# Designing a minibinder against TsaE

Target, the bacterial tRNA threonylcarbamoyladenosine biosynthesis protein TsaE: MIIKGENEMINLAYRSGVQLAKSIEQNIVIYLSGDLGSGKTTFTKGLIRGLGFEGLVTSPTFSIVETIETELFLIFHIDLYRLERAQEVIELELHEEPNYKKPSIIIIEWPEKGHHLILPPDIKISFENTKIKDERQIELKDDTNKLGNTFNIG

Starting binder, 85 residues: MEYPKEAEEIQRNFYRKLNKRRLKKYKNELDPETVEEMYEMIERIMESFKDQEDLKKFNDEVLELFDKSPKLALEFVKEYEKKLQ

Folding the sequences together gives this model.
Amino acid sequence: MIIKGENEMINLAYRSGVQLAKSIEQNIVIYLSGDLGSGKTTFTKGLIRGLGFEGLVTSPTFSIVETIETELFLIFHIDLYRLERAQEVIELELHEEPNYKKPSIIIIEWPEKGHHLILPPDIKISFENTKIKDERQIELKDDTNKLGNTFNIG
Amino acid sequence: MEYPKEAEEIQRNFYRKLNKRRLKKYKNELDPETVEEMYEMIERIMESFKDQEDLKKFNDEVLELFDKSPKLALEFVKEYEKKLQ
Repeated sequence: MIIKGENEMINLAYRSGVQLAKSIEQNIVIYLSGDLGSGKTTFTKGLIRGLGFEGLVTSPTFSIVETIETELFLIFHIDLYRLERAQEVIELELHEEPNYKKPSIIIIEWPEKGHHLILPPDIKISFENTKIKDERQIELKDDTNKLGNTFNIG
Repeated sequence: MEYPKEAEEIQRNFYRKLNKRRLKKYKNELDPETVEEMYEMIERIMESFKDQEDLKKFNDEVLELFDKSPKLALEFVKEYEKKLQ
């Protein structure tokens, strides 16, 4: 799927968040893969807004985890870019599925840094730059079919 | 008491784990007593915040300074605690 510009990325992500909010009653793990500037954080901003959060969203690059609460969800925005050792995954308890009253939406940027220790994904989204400025290619894979047939980035 | 959210307490626990991990990483550059004192100062500072954005700004700065030098992080924490008194 081809996306041109930040507004289109945010709008796509927002619609995806709204769809998730309507259909998900269980925990879901979303991997976001791609290089710096590929659109992961822009997508995350739109997604979290669609899940019902109206505040400022920034990547938790130094803190690794940002916890956000909406009416329906606990949202864990995780950025593993600065993870120094995979053992930190265990020390931060990011290898275990959360067990809270509200379903948890776990959004992980740079999931490859967690190696085999980080929570496995339900959804994988890949972001790549094209040869065209401001153009991104996005690919989505739903490994668990938790979303049914209504969730589609394409 | 303001509106305590489950997410707020969860986030504070993540900061505690990260700060402890960073201090453990630098135990060979800071003596053990200094490491424990620094952890206690960070805990006191975190308890003083009523605004989650101020809590986030403080922890981001401490964590960024740890990446550069534990001595810089220590100096920042000491100066910050002086301002609270």

The site on TsaE includes a stretch from F62 to E71, nonpolar side chains such as V65, F76 and L92, and an acidic patch of E84, E88, E91 and E93. The binder's helix 1 lies across these, while helix 3 sits beside target F62 and R82. Every structure and binding effect here is predicted by a model, and none comes from experiment. Each variant is built from, and compared with, the best design so far: the incumbent.

## Helix 3 and the face of helix 1

M1F/D60N/E64K changes an M1 with no lasting contact, a D60 that grazes target F62 and S63, and an E64 resting on F62. Keep or toss, binding-wise?

Either; predicted binding is about the same, and the starting design stays. F1 finds no partner, and N60 and K64 repeat the old contacts. Position 64 seems indifferent to charge here.

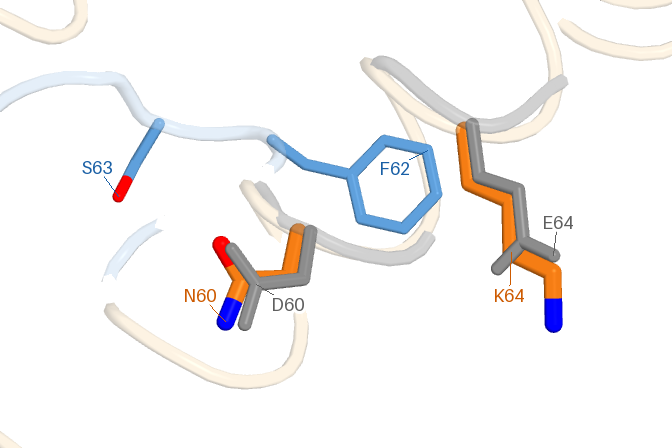
E64K and D60N beside target F62 and S63, with old side chains gray, new ones orange and target residues blue. Throughout, dashed lines are the polar contacts of just the one model drawn; the discussion ignores those that don't recur across predictions.

Binder A7 lies against target E69, I10 against T67, F76 and Y100, and Q11 hydrogen-bonds to V65 and T67. Is A7F/I10F/Q11Y likely to strengthen binding?

No, it is predicted to weaken it greatly, and no reliable complex emerges. Three aromatic rings probably overcrowd a close-fitting face.

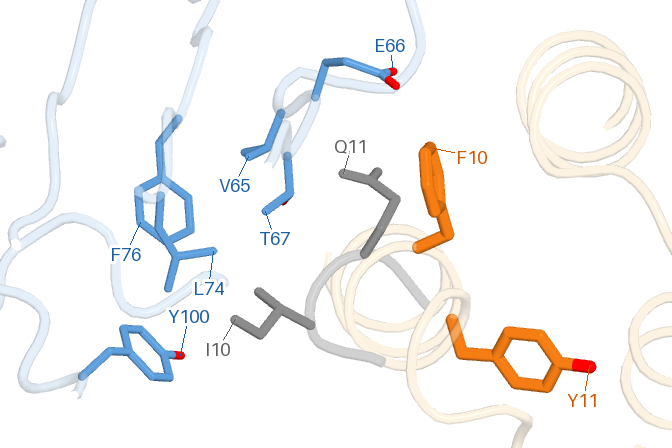
Q11Y and I10F overlaid on the incumbent's pose, near target V65, E66, T67, F76 and Y100.

Binder K5 has no regular partner, Y15 brushes target S63, and D60 and E64 sit by target F62. Is K5P/Y15S/D60N/E64K an upgrade over the incumbent?

No, it is a steep predicted downgrade, with no trustworthy pose. D60N/E64K was tolerated before, so suspicion falls on the proline or the lost tyrosine.

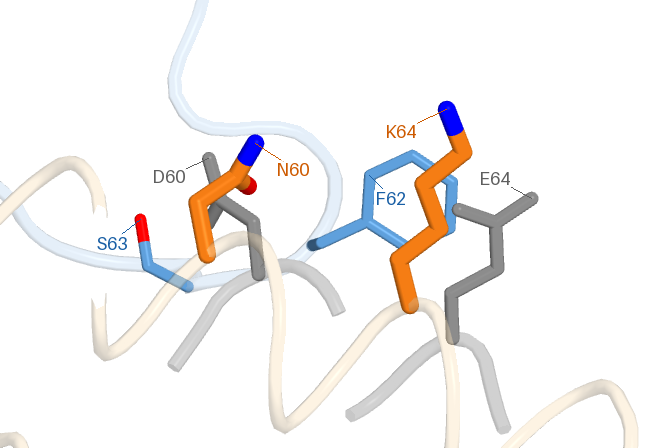
D60N and E64K near target F62 and S63.

A7M/L18F/R21L/D60N alters A7 at target E69, L18 on S63 and I64, R21 in a salt bridge with E91, and the peripheral D60. Would it be worth keeping?

No, computed binding declines sharply, and the binder's placement becomes uncertain. Added bulk at 7 and 18 or the lost charge at 21 could each be responsible.

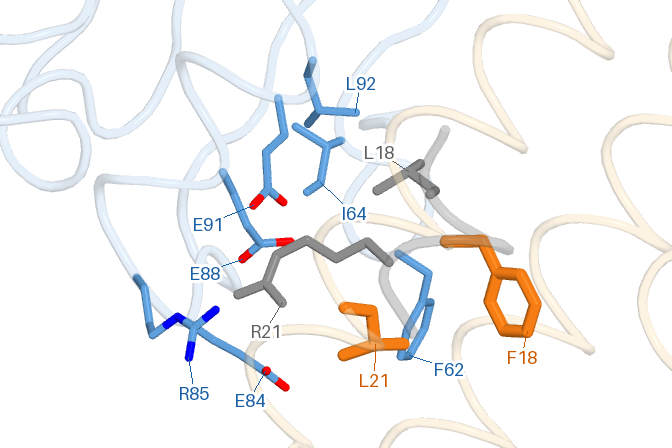
R21L and L18F overlaid on the incumbent's pose, near target I64, E88, E91 and L92.

Binder A7 and Y15 touch target E69 and S63, while R21 and R22 pair with E91 and E88. True or false: with A7L/Y15L/R21Y/R22K, the binder no longer binds as well as the incumbent.

True; it is predicted to bind far less well, without a dependable pose. Enlarging A7 and neutralizing R21 recur as suspects, though neither is isolated.

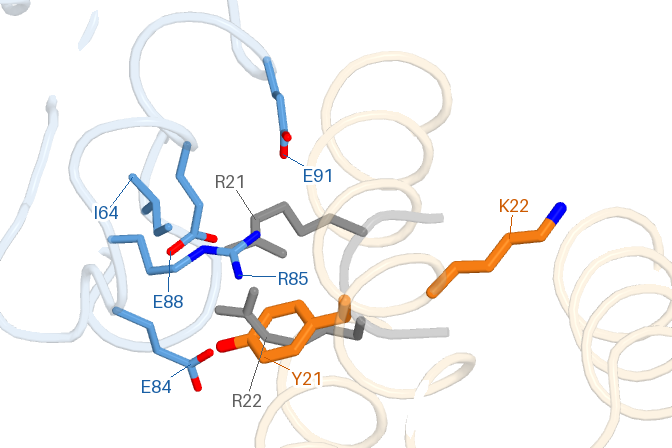
R21Y and R22K overlaid on the incumbent's pose, near target E84, E88 and E91.

Weaker or stronger: the binder with K5P/E64K, which replaces the uninvolved K5 and the E64 resting on target F62?

Neither, by prediction, so the incumbent stays. P5 makes no contact and K64 still rests on F62. That makes Y15S the likeliest cause of the earlier loss with K5P/Y15S/D60N/E64K, although tyrosine's faint contact does not explain why.

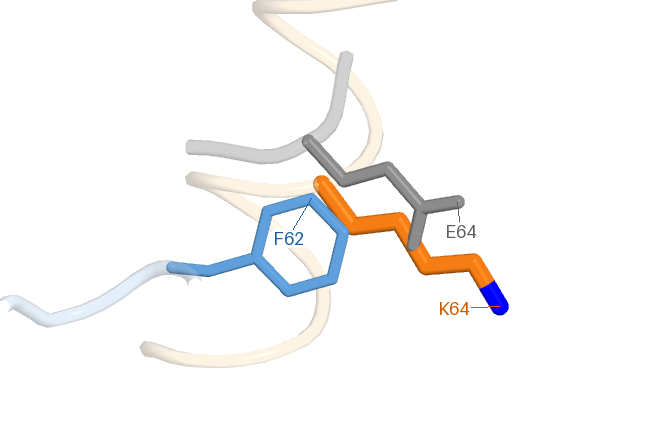
E64K against target F62.

## The R82 edge and the binder's N-terminal end

In Y3A/N28K/E64K/D67E, binder Y3 and N28 lack steady contacts, E64 touches target F62, and D67 pairs with R82 while sitting near the like-charged E84. Keep or toss?

Keep; predicted binding improves, and this becomes the incumbent. E67 retains the salt bridge and packs against both F62 and R82. Its extra methylene may provide better reach, though the four replacements share the credit.

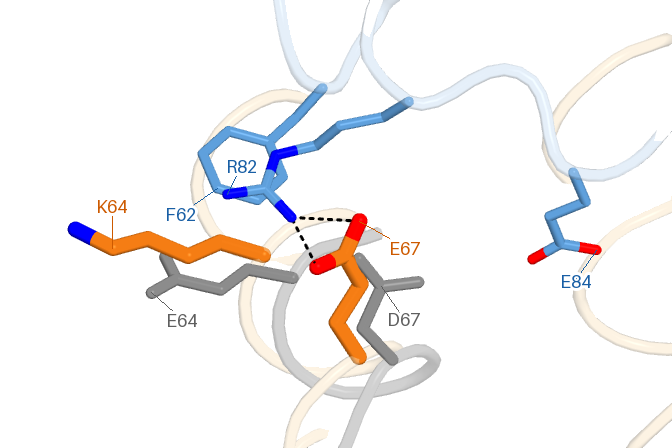
D67E and E64K near target F62, R82 and E84.

Binder A7, R21 and K64 now lean on target E69, E91 and F62, respectively. Is A7R/R21P/K64R likely to strengthen binding?

No, it probably weakens it severely, and no convincing pose is found. Proline tends to break a helix, and arginine may not fit at 7.

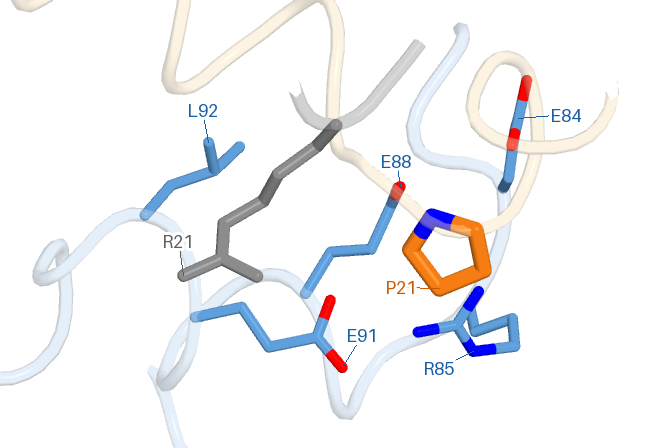
R21P overlaid on the incumbent's pose, near target E88, E91 and L92.

Binder M1 and P4, in the opening loop, make no consistent target contact. Is M1F/P4S an upgrade for binding?

Yes, it is a predicted upgrade and is carried forward. F1 packs along target E69, T70 and E71, while S4 hydrogen-bonds to E69 and Y100, and binder A7 gives up its backbone bond to E69. F1 found no partner when P4 was present, so serine may let the loop settle against the target.

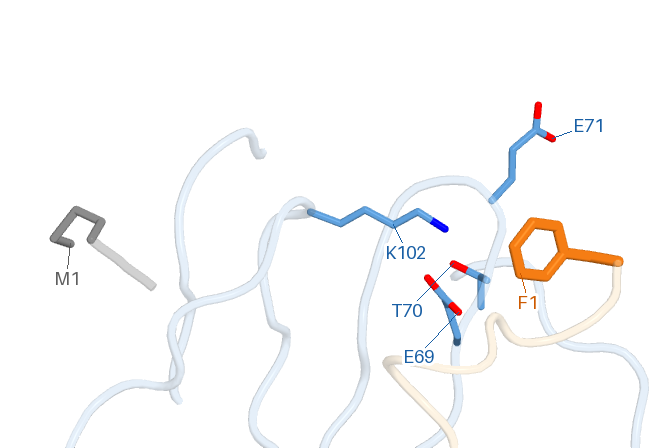
M1F beside target E69, T70 and E71, with the old binder overlaid on the new pose.

## The middle of helix 1 and its flanks

Binder F14 covers target V65, T67, F76 and L94, L18 meets S63 and I64, and R22 bridges E84 and E88. If F14L/L18Y/R22K were adopted, would it be worth keeping?

No, modelled binding falls steeply. L14 reaches only V65, Y18 shifts to I64 and L92, and K22 pairs only with E84. Leucine probably underfills the hydrophobic patch, and lysine lacks arginine's broad charged tip.

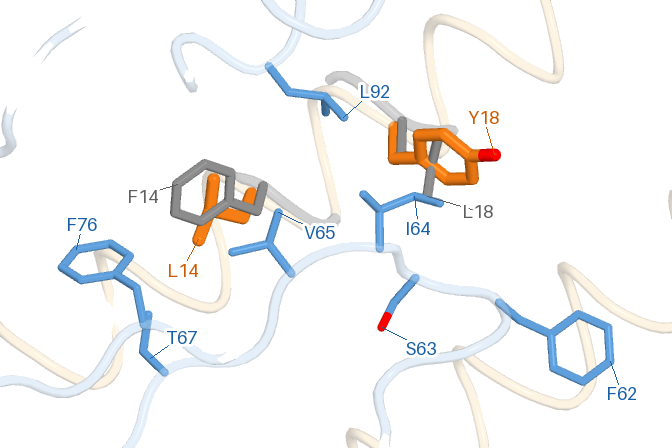
F14L and L18Y among target S63, I64, V65, T67, F76 and L92.

Binder A3 skims target E69, and Q11 hydrogen-bonds to the backbone of V65 and T67. True or false: with A3R/Q11L, the binder no longer matches the incumbent.

True; predicted binding is much weaker. R3 still only skims E69, and L11 packs against E66 and T67 but cannot hydrogen-bond through its side chain. Losing those backbone bonds is the probable cost.

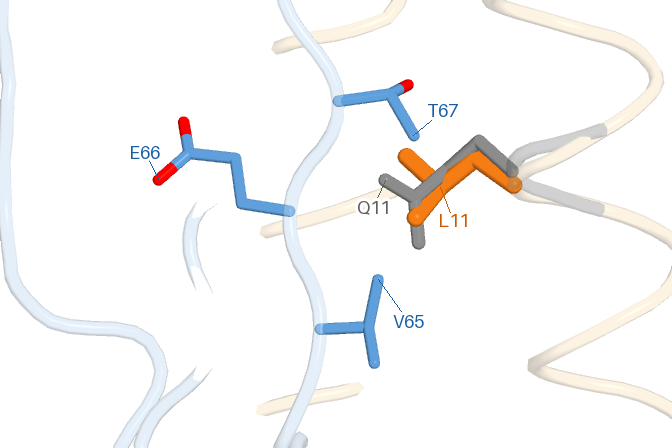
Q11L beside target V65, E66 and T67.

Binder E6 touches target Y100, I10 touches F76 and Y100, and E67 engages F62 and R82. Weaker or stronger: the binder with E6I/I10L/E67P?

Weaker, in the model. L10 keeps its partners and adds T67, but I6 leaves Y100 and P67 loses its contacts. The missing salt bridge and a proline in helix 3 are plausible causes.

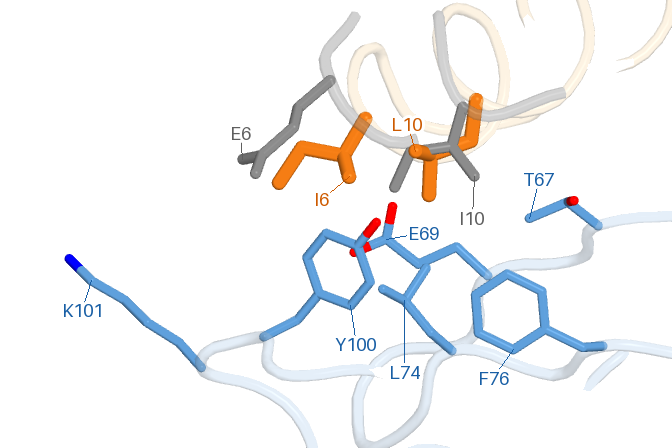
I10L and E6I near target T67, E69, F76 and Y100.

A7L/Q11L/K17L/R22A replaces A7 at target E69, Q11 at V65 and T67, K17 at E93, and R22 at E84 and E88. Keep or toss?

Toss; predicted binding worsens drastically, leaving no credible pose. Nonpolar side chains cannot supply the hydrogen bonds and salt bridges that this surface appears to need.

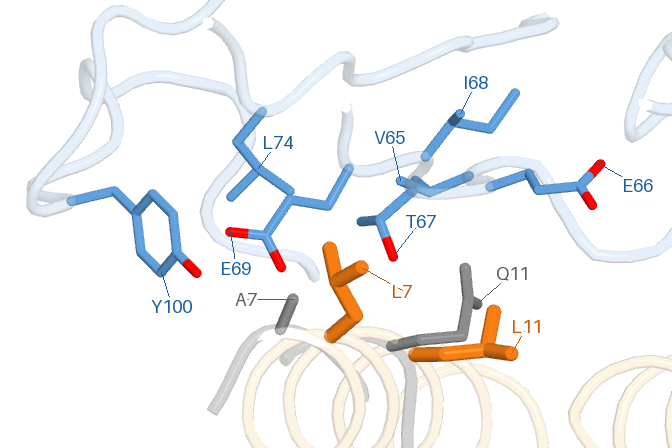
A7L and Q11L overlaid on the incumbent's pose, near target V65, E66, T67 and E69.

Binder E6 rests on target Y100, F14 on the patch around V65 and F76, and R22 on E84 and E88. Is E6I/F14M/R22D likely to strengthen binding?

No, a large loss is predicted, with the pose unresolved. D22 would face like charges, and methionine lacks the ring's broad surface.

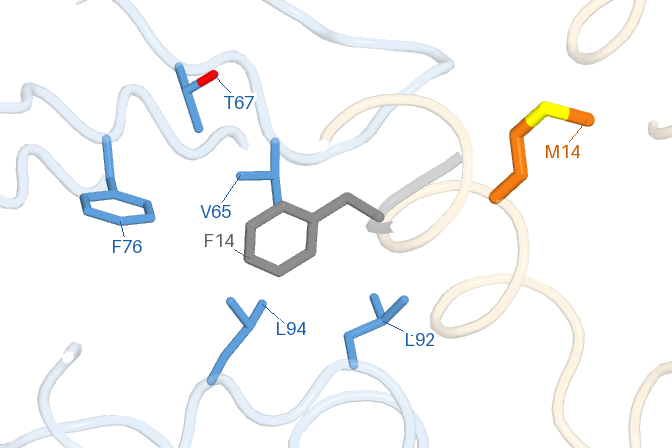
F14M overlaid on the incumbent's pose, near target V65, T67, F76 and L94.

Is F14I/K25R an upgrade, given that binder F14 spans target V65, T67, F76 and L94 and K25 pairs with E84?

No, it is a predicted downgrade. R25 preserves the salt bridge, whereas I14, like leucine, reaches only V65. The missing ring is the likelier cause.

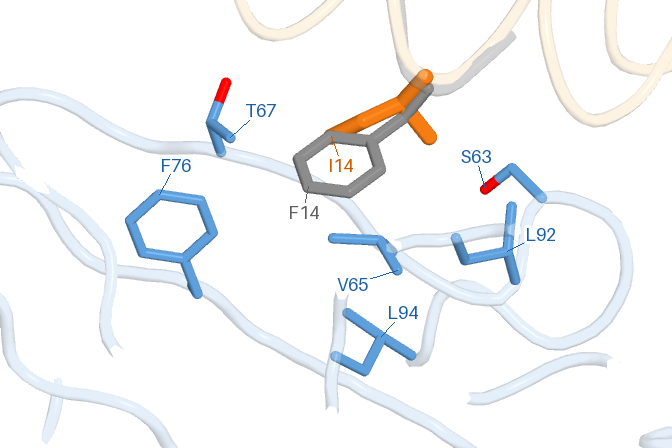
F14I near target V65, T67, F76 and L94.

## Position 60 and the periphery

Binder E43 and L72 have no stable target contact, and D60 grazes target S63. Would E43N/D60N/L72E be worth keeping?

Yes, predicted binding improves, making this the incumbent. N43 and E72 stay off the interface, N60 lightly touches target F62, S63 and E66, and binder Y15 now packs against E66. Removing a negative charge near E66 may help, but D60N brought no gain in earlier combinations, and the contacts leave the result largely unexplained.

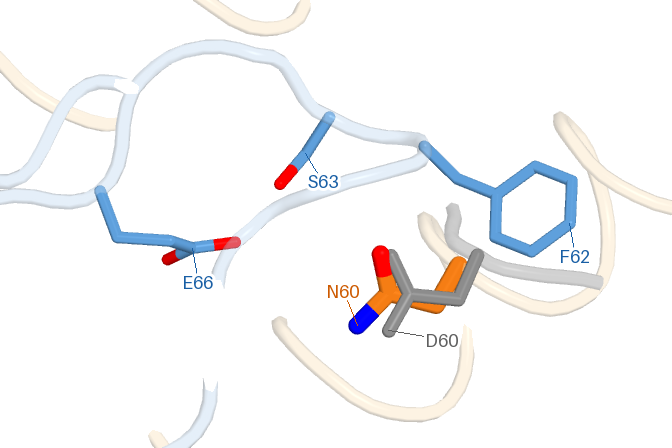
D60N near target F62, S63 and E66.

Binder F1 lies along target E69 to E71, N60 brushes F62, S63 and E66, and K64 rests on F62. True or false: with F1M/N60K/K64E, the binder no longer binds as well.

True; it is predicted to bind far less well. M1 and K60 have no steady contacts, and binder Y15 comes off target E66, while E64 still touches F62. Losing the phenylalanine anchor probably contributes.

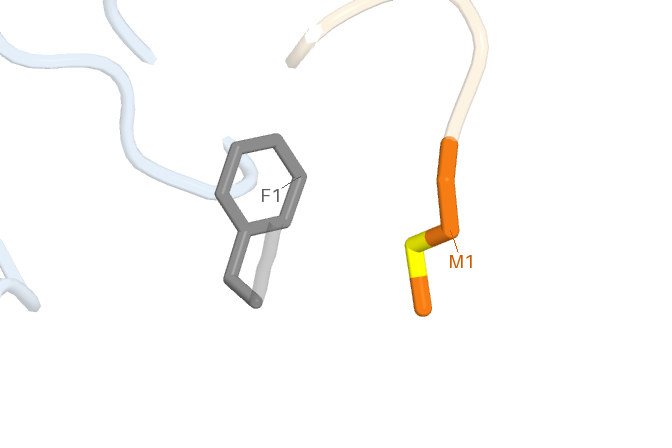
F1M, with the old binder overlaid on the new pose and no target residue near enough to draw.

## What TsaE wants from a binder

The best design carries M1F/Y3A/P4S/N28K/E43N/D60N/E64K/D67E/L72E. Its interface is confidently modelled, and its predicted binding is far better than the start's.

Final sequence: FEASKEAEEIQRNFYRKLNKRRLKKYKKELDPETVEEMYEMINRIMESFKDQEDLKKFNNEVLKLFEKSPKEALEFVKEYEKKLQ

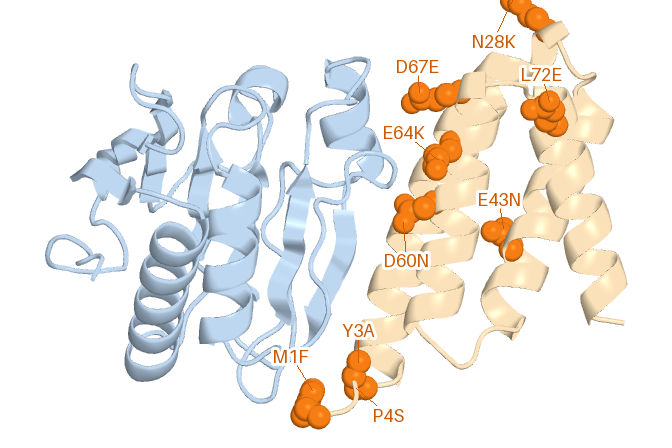
The final complex, with the target pale blue, the binder pale orange and side chains that differ from the start as orange spheres.

The predictions favor a helix 1 centered on F14, whose ring covers target V65, T67 and F76, with Q11 hydrogen-bonding to the target backbone. Around these, they favor a small residue at 7, aliphatic side chains at 10 and 18, and tyrosine at 15. Binder K17, R21, R22 and K25 supply positive charge to the acidic patch. At the edges, F1 with S4 holds the target's E69 loop, and binder E67 meets target F62 and R82.

Most replacements came in groups, so individual roles remain inferences. With that caution, the predictions argue against bulk at 7, loss of the amide at 11 or the ring at 14, neutral or acidic residues facing the acidic patch, and proline at the helical contact positions 21 and 67.